# Swapping residues in a nanobody against a Hydrogenophaga VOC family protein

The target, a VOC family protein from Hydrogenophaga (possibly one domain of it): MAITKLRLAYHVHDDVAALSAFYEKALGFEYLFQDADRWLEMKVGDARFALASRAEAAEACRGPVLVFDSDDLEADADAIRRHGGEVTGQRDMGAHGRTLTARDPSGTVFQLFARPKGRHPT

The starting binder, a 118-residue nanobody: QVQLQESGGGLVQAGGSLRLSCAASGTTVSSYPMGWYRQAPGKEREFVATISSTGSTRYADSVKGRFTISRDNAKNTVYLQMNSLKPEDTAVYYCAVFEGPLSTDEYWGQGTQVTVSS

Computed backbone of the complex, before any changes:
Amino acid sequence: MAITKLRLAYHVHDDVAALSAFYEKALGFEYLFQDADRWLEMKVGDARFALASRAEAAEACRGPVLVFDSDDLEADADAIRRHGGEVTGQRDMGAHGRTLTARDPSGTVFQLFARPKGRHPT
Amino acid sequence: QVQLQESGGGLVQAGGSLRLSCAASGTTVSSYPMGWYRQAPGKEREFVATISSTGSTRYADSVKGRFTISRDNAKNTVYLQMNSLKPEDTAVYYCAVFEGPLSTDEYWGQGTQVTVSS
């Protein structure tokens, strides 16, 4: 039992502030915060939607990236491989956790995120 | 353990001013984006003001020109100066910090009540 929730979706664009204006003004998404030029996060009701620069995003994705929380990245990597998926990368962010990047059997990129032990989401 | 403690709320007459403080521990206020958010009774929590690690600020349209976010790195504290207060500003005000982009860990204070009387 490793996947615990859909964490968020993000779309990739190098000018996150410029693109956020569309979602805020045209679709009414509510700005939450921006981290430098690399990440901007909004809320839509209880859901989160973000914009990520190319440098911050998963490799070579063509559409939005879904990010899921995992409580056991290694078990999930094994399950992905056993069921026709591919693990294409990992990122260790130290105190901020770890990510794993994968493709499903159709080639769609997604990510898993695991927190460091002893940290809690808000 | 990141902890955020708001203070400075209270009752004030319309047109008055308050300064809210958010004292942080377990994080450094200049390292991550931080902000103020508010929730009025019966409403969703809404963005008020943010300050980035580089000091860039952003404000909700409803408070531009009246509110100012700032920080004091030596005291590890973020402030919200609220001027020209209106009854519509009545809400619980929360401080938050957002650590890390893809792995954003968010931490919230317990909130401080601001009540603006006519």

The site is mostly strands, with some helix and loop, and mixes aromatic side chains such as target Tyr31, Phe33 and Trp39 with charged ones such as target Glu24, Arg48 and Arg119. Numbering runs sequentially along each chain rather than following an antibody scheme.

Every structure and binding call here is predicted, not measured. Each design is made from, and compared with, the current lead, initially the starting nanobody.

## 1. Gly100His

Outcome of Gly100His: the predicted stability of the complex is essentially unchanged. The CDR3 glycine only grazes target His96, whereas histidine rests against target Met93 and His96. There is evidently room for a ring, but the added contact brings no clear benefit, so the lead stays.

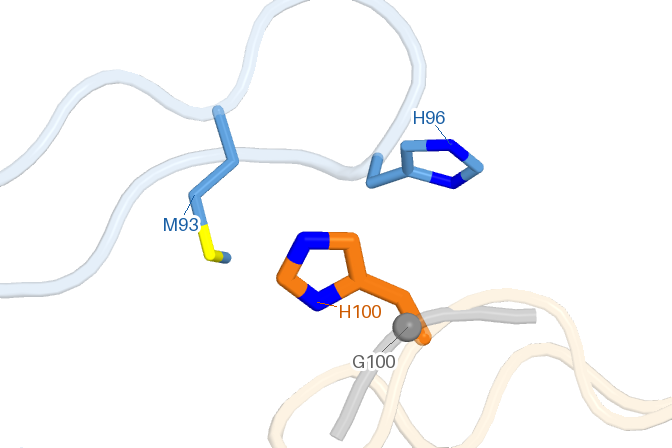
Gly100His beside target Met93 and His96, with the old side chain gray, the new one orange and target residues blue. Dashes in these pictures mark polar contacts in a single prediction; the text counts only contacts that most of the models share.

## 2. Phe98Leu

So here's the deal with the Phe98Leu variant: it is predicted to bind far worse. In the lead, this CDR3 phenylalanine lies against target Leu32 and Phe33. With leucine, no reliable binding arrangement emerges. Hydrophobicity alone seems insufficient, and the patch probably needs the reach and flat face of an aromatic ring.

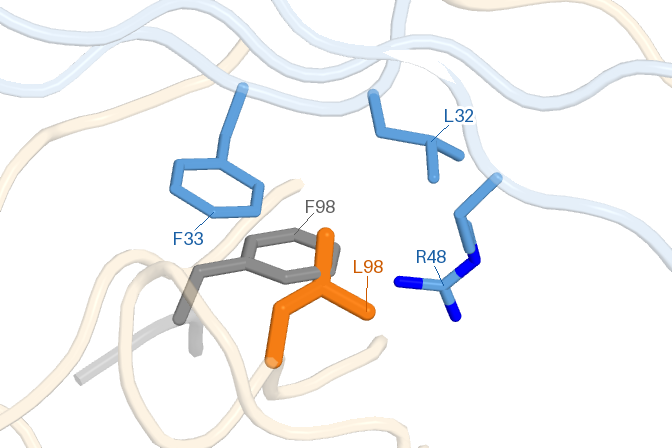
Phe98Leu with target Leu32, Phe33 and Arg48.

## 3. Leu102Arg

Leu102Arg in the binder: likely on par with the current lead, which stays. Leucine sits against target Tyr10 and Trp39 from CDR3. Arginine keeps the Trp39 contact, forms a salt bridge with target Glu56 and hydrogen-bonds to target Gln111, but also approaches the positive target Arg91. Repulsion and the cost of burying a charge may cancel the gains.

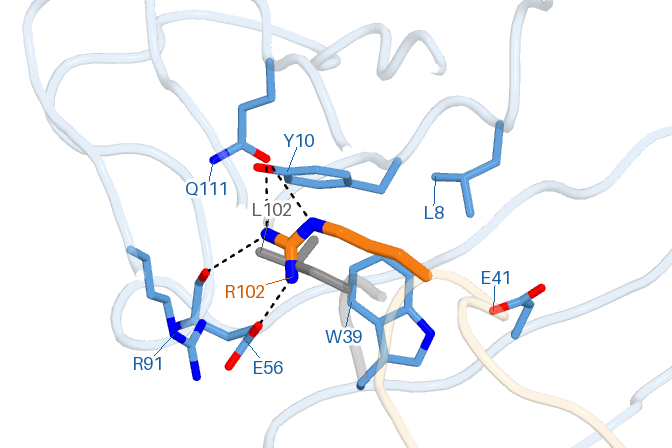
Leu102Arg with target Tyr10, Trp39, Glu56, Arg91 and Gln111.

## 4. Arg58His + Phe98Glu + Glu99Tyr

Outcome of Arg58His + Phe98Glu + Glu99Tyr: a large predicted destabilization, with no dependable pose. In the lead, Arg58 in CDR2 pairs with target Glu24 and leans on target Tyr31, while Glu99 in CDR3 pairs with target Arg119. The swaps put both salt bridges at risk and replace the Phe98 ring with a charge. Design 2 makes position 98 a suspect, but blame cannot be assigned.

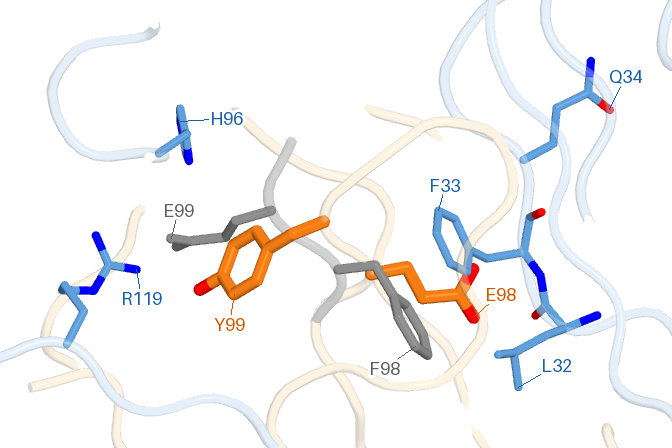
Phe98Glu and Glu99Tyr laid onto the earlier pose, with target Leu32, Phe33, His96 and Arg119.

## 5. Glu99Tyr + Leu102His

The Glu99Tyr + Leu102His variant is predicted to bind about the same, so neither swap is kept. Tyr99 gives up the salt bridge to target Arg119 and only brushes target His96. His102 takes over leucine's contacts with target Tyr10 and Trp39. That salt bridge looks dispensable, which points suspicion in design 4 toward the other swaps.

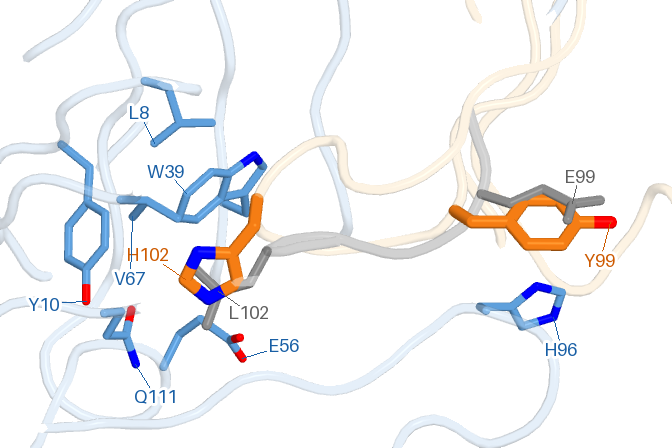
Glu99Tyr and Leu102His with target Tyr10, Trp39 and His96.

## 6. Pro33Tyr + Ser103Tyr + Thr104Trp

Pro33Tyr + Ser103Tyr + Thr104Trp in the binder: likely a far poorer binder than the current lead. Pro33 in CDR1 normally nestles against target Phe33, Gln34 and Asp35. In CDR3, Ser103 skims target Arg7 and the Thr104 backbone hydrogen-bonds to it. The variant finds no convincing pose. Adding this much bulk may crowd the interface, though no single swap is isolated.

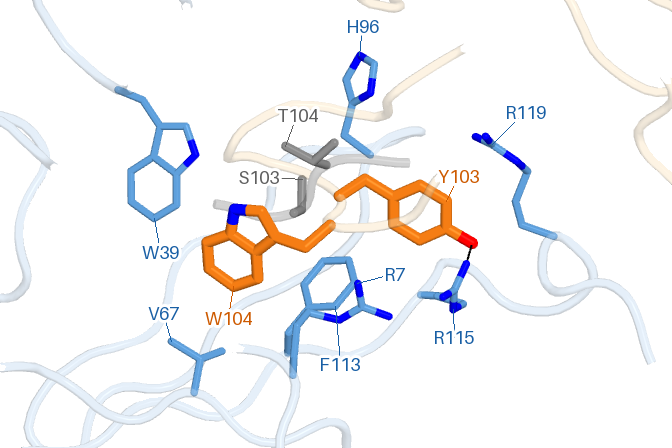
Ser103Tyr and Thr104Trp with target Arg7, Trp39 and Phe113.

## 7. Ser103Gly

Outcome of Ser103Gly: it stabilizes the modelled complex and becomes the current lead. Like serine, glycine makes only glancing contact, now with target Phe33, Trp39 and Glu41 as well as Arg7. Binder Leu102 gains contact with target Glu56, and binder Asp105 hydrogen-bonds to target His96, while binder Tyr32 loses its hold there. The loop may settle differently, but the contacts don't clearly explain the gain.

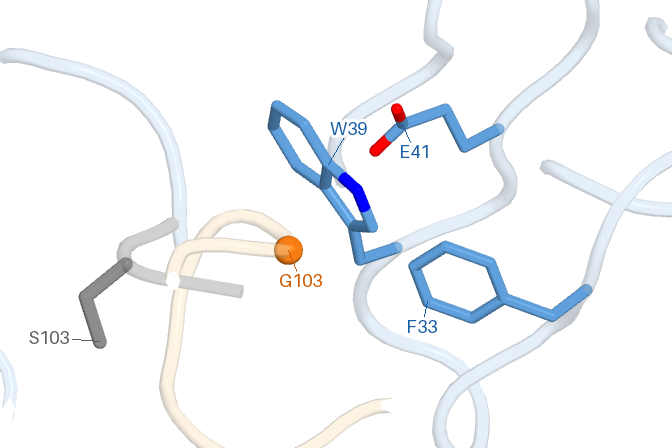
Ser103Gly, with the old binder laid onto the new pose, near target Phe33, Trp39 and Glu41.

## 8. Tyr32Lys + Thr104Lys

Here's the deal with Tyr32Lys + Thr104Lys: it is predicted to bind worse. Position 32 in CDR1 goes from grazing target His96 to making no lasting contact. Lys104 keeps the backbone hydrogen bond to target Arg7, loses the one to target Arg115, and trades target Phe113 for Phe33. New CDR2 contacts don't compensate. A lysine among these arginines may be unwelcome, though either swap could be responsible.

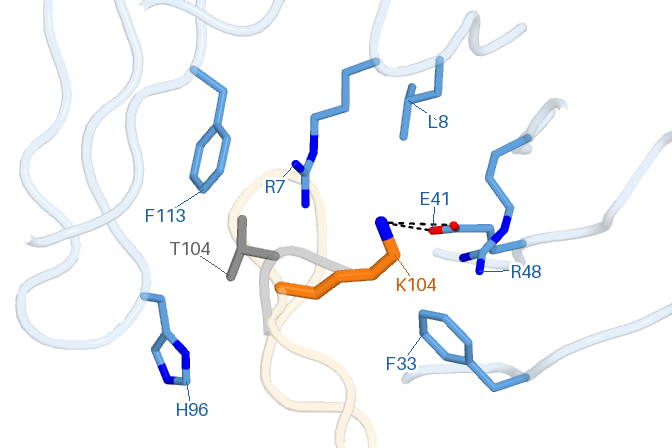
Thr104Lys with target Arg7, Phe33 and Phe113.

## 9. Arg58Glu + Glu99Gln

Arg58Glu + Glu99Gln in the binder: likely far poorer than the current lead, with no trustworthy pose. Glu99 has little contact in this lead, and its position has already accepted tyrosine. The charge reversal is the likelier cause, since it would replace the salt bridge to target Glu24 with repulsion.

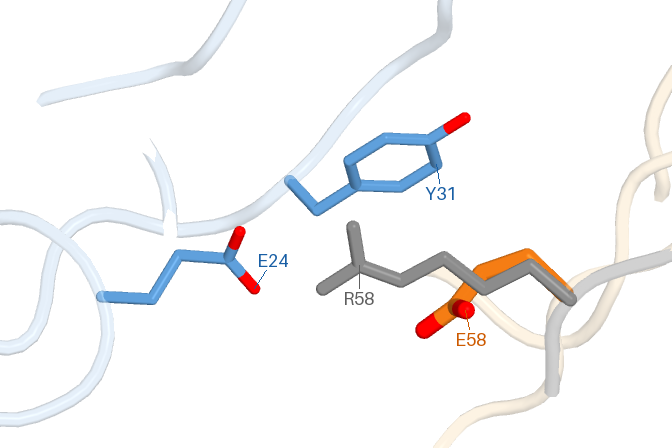
Arg58Glu laid onto the earlier pose, with target Glu24 and Tyr31.

## 10. Tyr107Pro

Outcome of Tyr107Pro: the complex is predicted to be much less stable. Tyrosine, at the end of CDR3, hydrogen-bonds to target Arg119. Proline makes no sustained contact, and the nanobody moves, pulling binder Pro101 off target Arg91 and binder Leu102 off target Glu56. Proline's constrained backbone may distort the loop, on top of losing the side-chain contact.

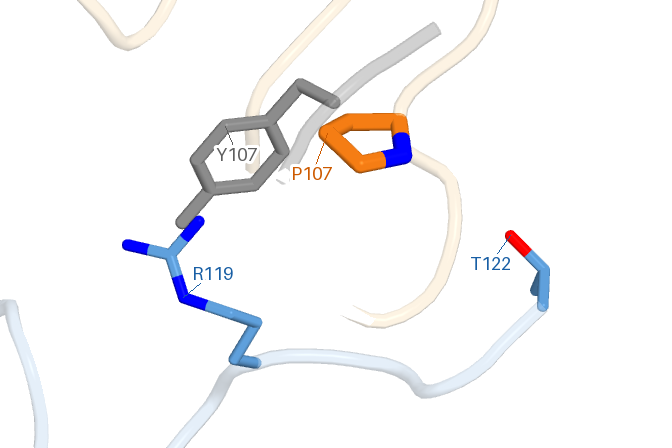
Tyr107Pro with target Arg119 and Thr122.

## 11. Thr54Asp + Leu102Trp + Gly103Tyr

The Thr54Asp + Leu102Trp + Gly103Tyr variant is predicted to bind better, and all three swaps enter the lead. Asp54 in CDR2 touches target Ala36, where threonine had no steady partner. Trp102 spreads beyond leucine's footprint to target Tyr10, Val67, Thr99, Gln111 and Phe113.

Tyr103 fills space that glycine left open, with its ring against target Phe33 and Trp39 and a hydrogen bond to target Asp35. Tyrosine suits such a mixed aromatic and polar spot, although the credit belongs to the set. Its presence here also suggests it was not the sole problem in design 6.

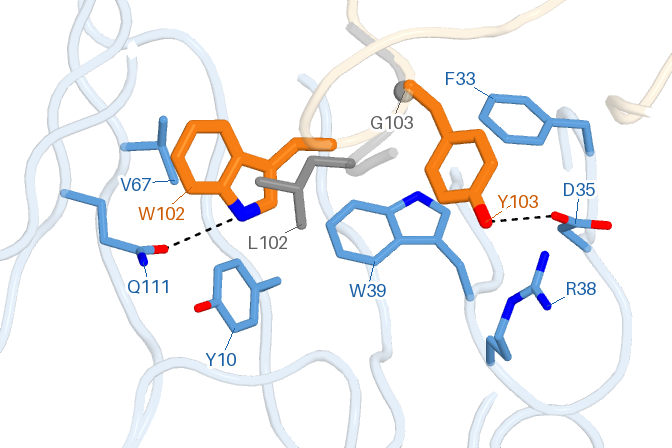
Leu102Trp and Gly103Tyr with target Tyr10, Phe33, Asp35, Trp39, Val67 and Gln111.

## 12. Glu99Ala + Trp102Leu

Glu99Ala + Trp102Leu in the binder: likely better than the current lead, so both carry forward. Alanine keeps the contact with target His96 without a charge. Leucine gives up tryptophan's contacts with target Gln111 and Phe113 but retains target Tyr10, Trp39, Val67 and Thr99. CDR1 also moves in, with binder Thr27 hydrogen-bonding to target His96 and binder Tyr32 meeting target Met93 and His96. Tryptophan's bulk is apparently unnecessary, though the two swaps cannot be separated.

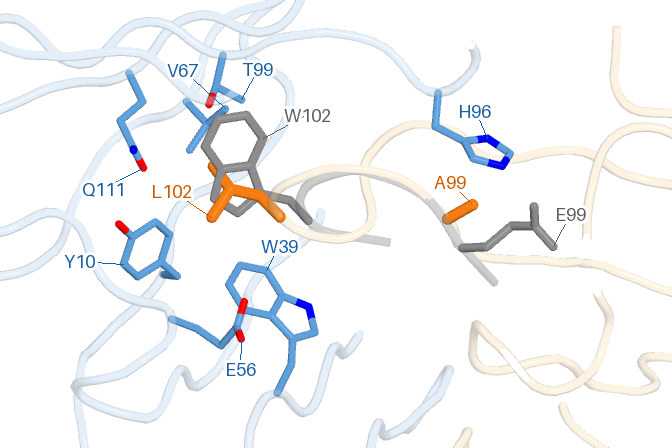
Glu99Ala and Trp102Leu with target Tyr10, Trp39, Val67, His96 and Thr99.

## 13. Asp54Asn

Outcome of Asp54Asn: no real change in predicted stability, so aspartate stays. Both side chains touch target Ala36, while binder Ser52 switches its hydrogen bond from target Asp35 to the backbone of target Gln34. The charge at position 54 appears to matter little.

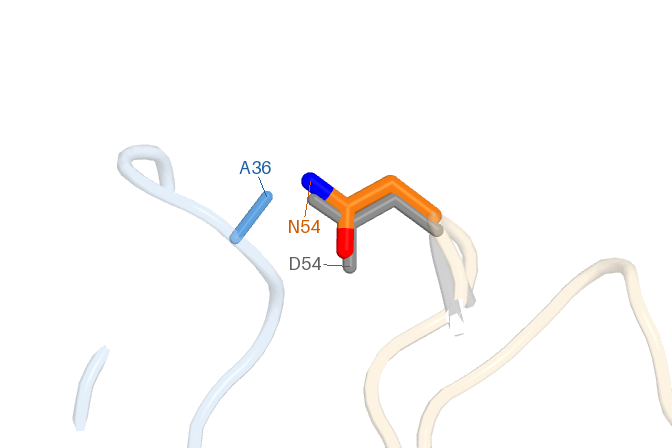
Asp54Asn beside target Ala36.

## 14. Glu106Gly

So here's the deal with Glu106Gly: it is predicted to bind far worse. This CDR3 glutamate forms a salt bridge with target Arg48, despite lying near the negative target Glu41. Glycine loses the bridge, its backbone hydrogen bond moves from target Arg115 to Arg119, and the nanobody repositions. The attraction probably outweighs the nearby repulsion, and glycine may also loosen the loop.

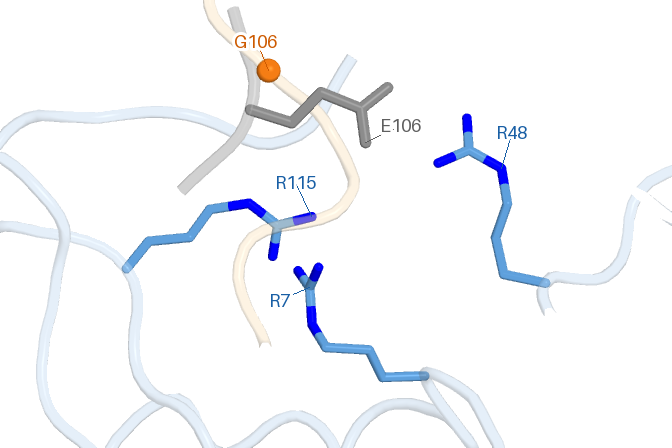
Glu106Gly with target Arg7, Arg48 and Arg115.

## 15. Pro101Tyr + Tyr103Gly

Pro101Tyr + Tyr103Gly in the binder: likely much poorer than the current lead. Pro101 in CDR3 fits against target Met93, Gly97, Arg98, Thr99 and Phe113, whereas the larger tyrosine keeps only Met93 and Thr99. Gly103 abandons target Phe33 and Trp39, along with the hydrogen bonds to target Asp35 and Arg38. Both losses plausibly contribute, even though glycine served in an earlier lead.

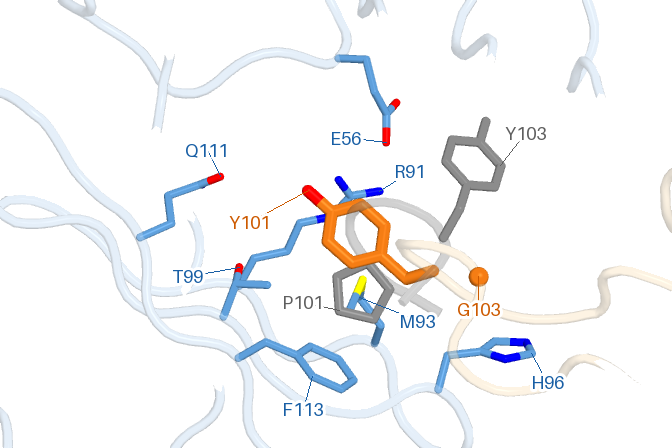
Pro101Tyr and Tyr103Gly with target Met93, Thr99 and Phe113.

## 16. Gly100Ala + Tyr103Glu + Glu106Asp

Outcome of Gly100Ala + Tyr103Glu + Glu106Asp: severe predicted destabilization, without a credible pose. Glu103 would put a negative charge near target Asp35 in place of a well-seated ring, and the shorter Asp106 may struggle to reach target Arg48. Position 100 accepted histidine earlier, so alanine is less suspect, but these remain inferences.

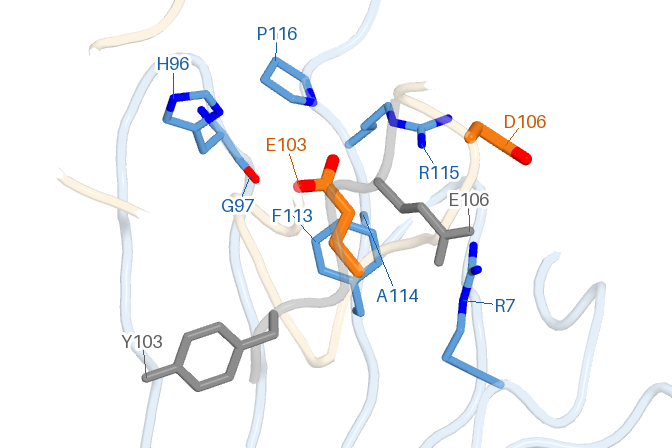
Tyr103Glu and Glu106Asp laid onto the earlier pose, with target Arg7, His96, Phe113 and Arg115.

## 17. Tyr32His + Phe98Pro + Asp105Thr

The Tyr32His + Phe98Pro + Asp105Thr variant is predicted to bind far worse. His32 holds target His96 but loses target Met93, and Pro98 keeps target Phe33 but loses target Leu32. Thr105 in CDR3 forfeits the salt bridge to target Arg115. The binder also shifts, and its framework Tyr37 no longer rests on target Leu32. This fits a need for Phe98 without isolating it.

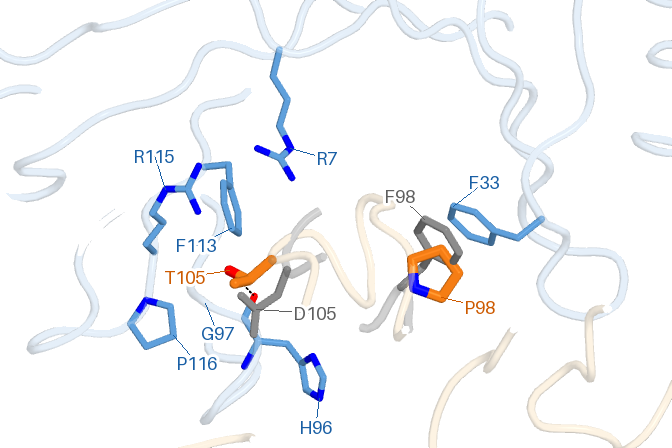
Phe98Pro and Asp105Thr with target Phe33, His96, Arg115 and Pro116.

## 18. Thr104Ser

Thr104Ser in the binder: likely better than the current lead, and it is kept. Serine preserves the contacts with target Arg7 and Phe113 and adds a backbone hydrogen bond to Arg7. Next door, binder Asp105 leaves target Arg115 and touches target Pro116. Removing threonine's methyl group may let the backbone sit more comfortably.

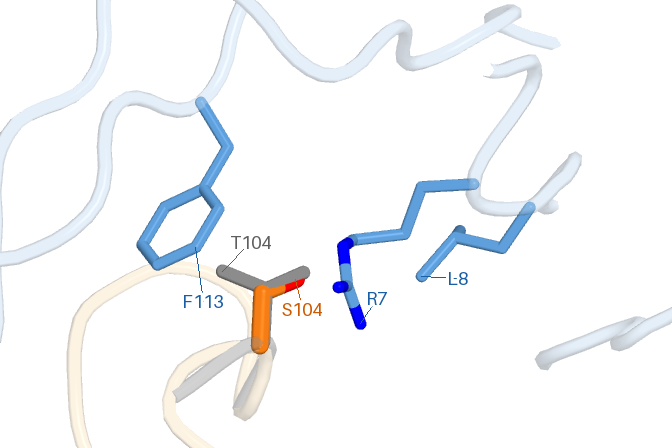
Thr104Ser with target Arg7, Leu8 and Phe113.

## What this target wants

The best design overall is design 18, predicted to bind far better than the start and with a confidently modelled interface. Its net swaps are Thr54Asp + Glu99Ala + Ser103Tyr + Thr104Ser.

Final sequence: QVQLQESGGGLVQAGGSLRLSCAASGTTVSSYPMGWYRQAPGKEREFVATISSDGSTRYADSVKGRFTISRDNAKNTVYLQMNSLKPEDTAVYYCAVFAGPLYSDEYWGQGTQVTVSS

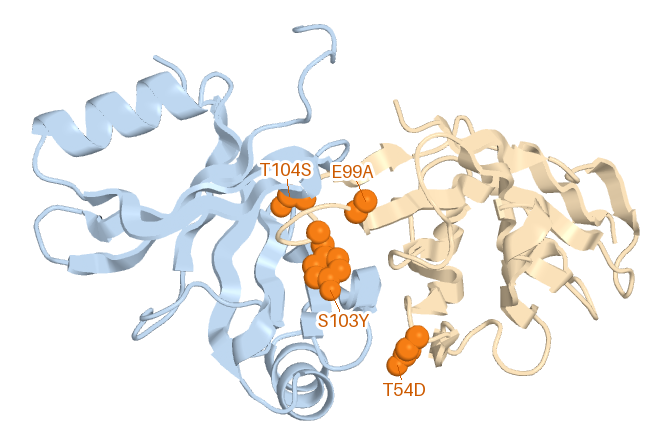
The final complex, with the target pale blue, the binder pale orange and the side chains that differ from the start as orange spheres.

The predictions favor an interface carried largely by CDR3. Binder Phe98 supplies an aromatic ring for target Leu32 and Phe33, and Pro101 a compact fit beside target Met93 and Phe113. Binder Tyr103 combines ring contact at target Phe33 and Trp39 with hydrogen bonds to target Asp35 and Arg38. Position 104 does best with a small serine beside target Arg7.

They also favor keeping complementary charges: binder Glu106 with target Arg48 and, on evidence from combined swaps, binder Arg58 with target Glu24 and binder Asp105 with target Arg119. Binder Tyr107 lies against that same Arg119. Binder positions 54, 99, 100 and 102 look more forgiving, with alanine at 99 and leucine at 102 in the best combination.

The predictions argue against removing the ring at binder position 98, using glycine at 106 or using proline at 107. Less certainly, they discourage an acid at 58 or 103 and bulky side chains at 33, 101 or 104.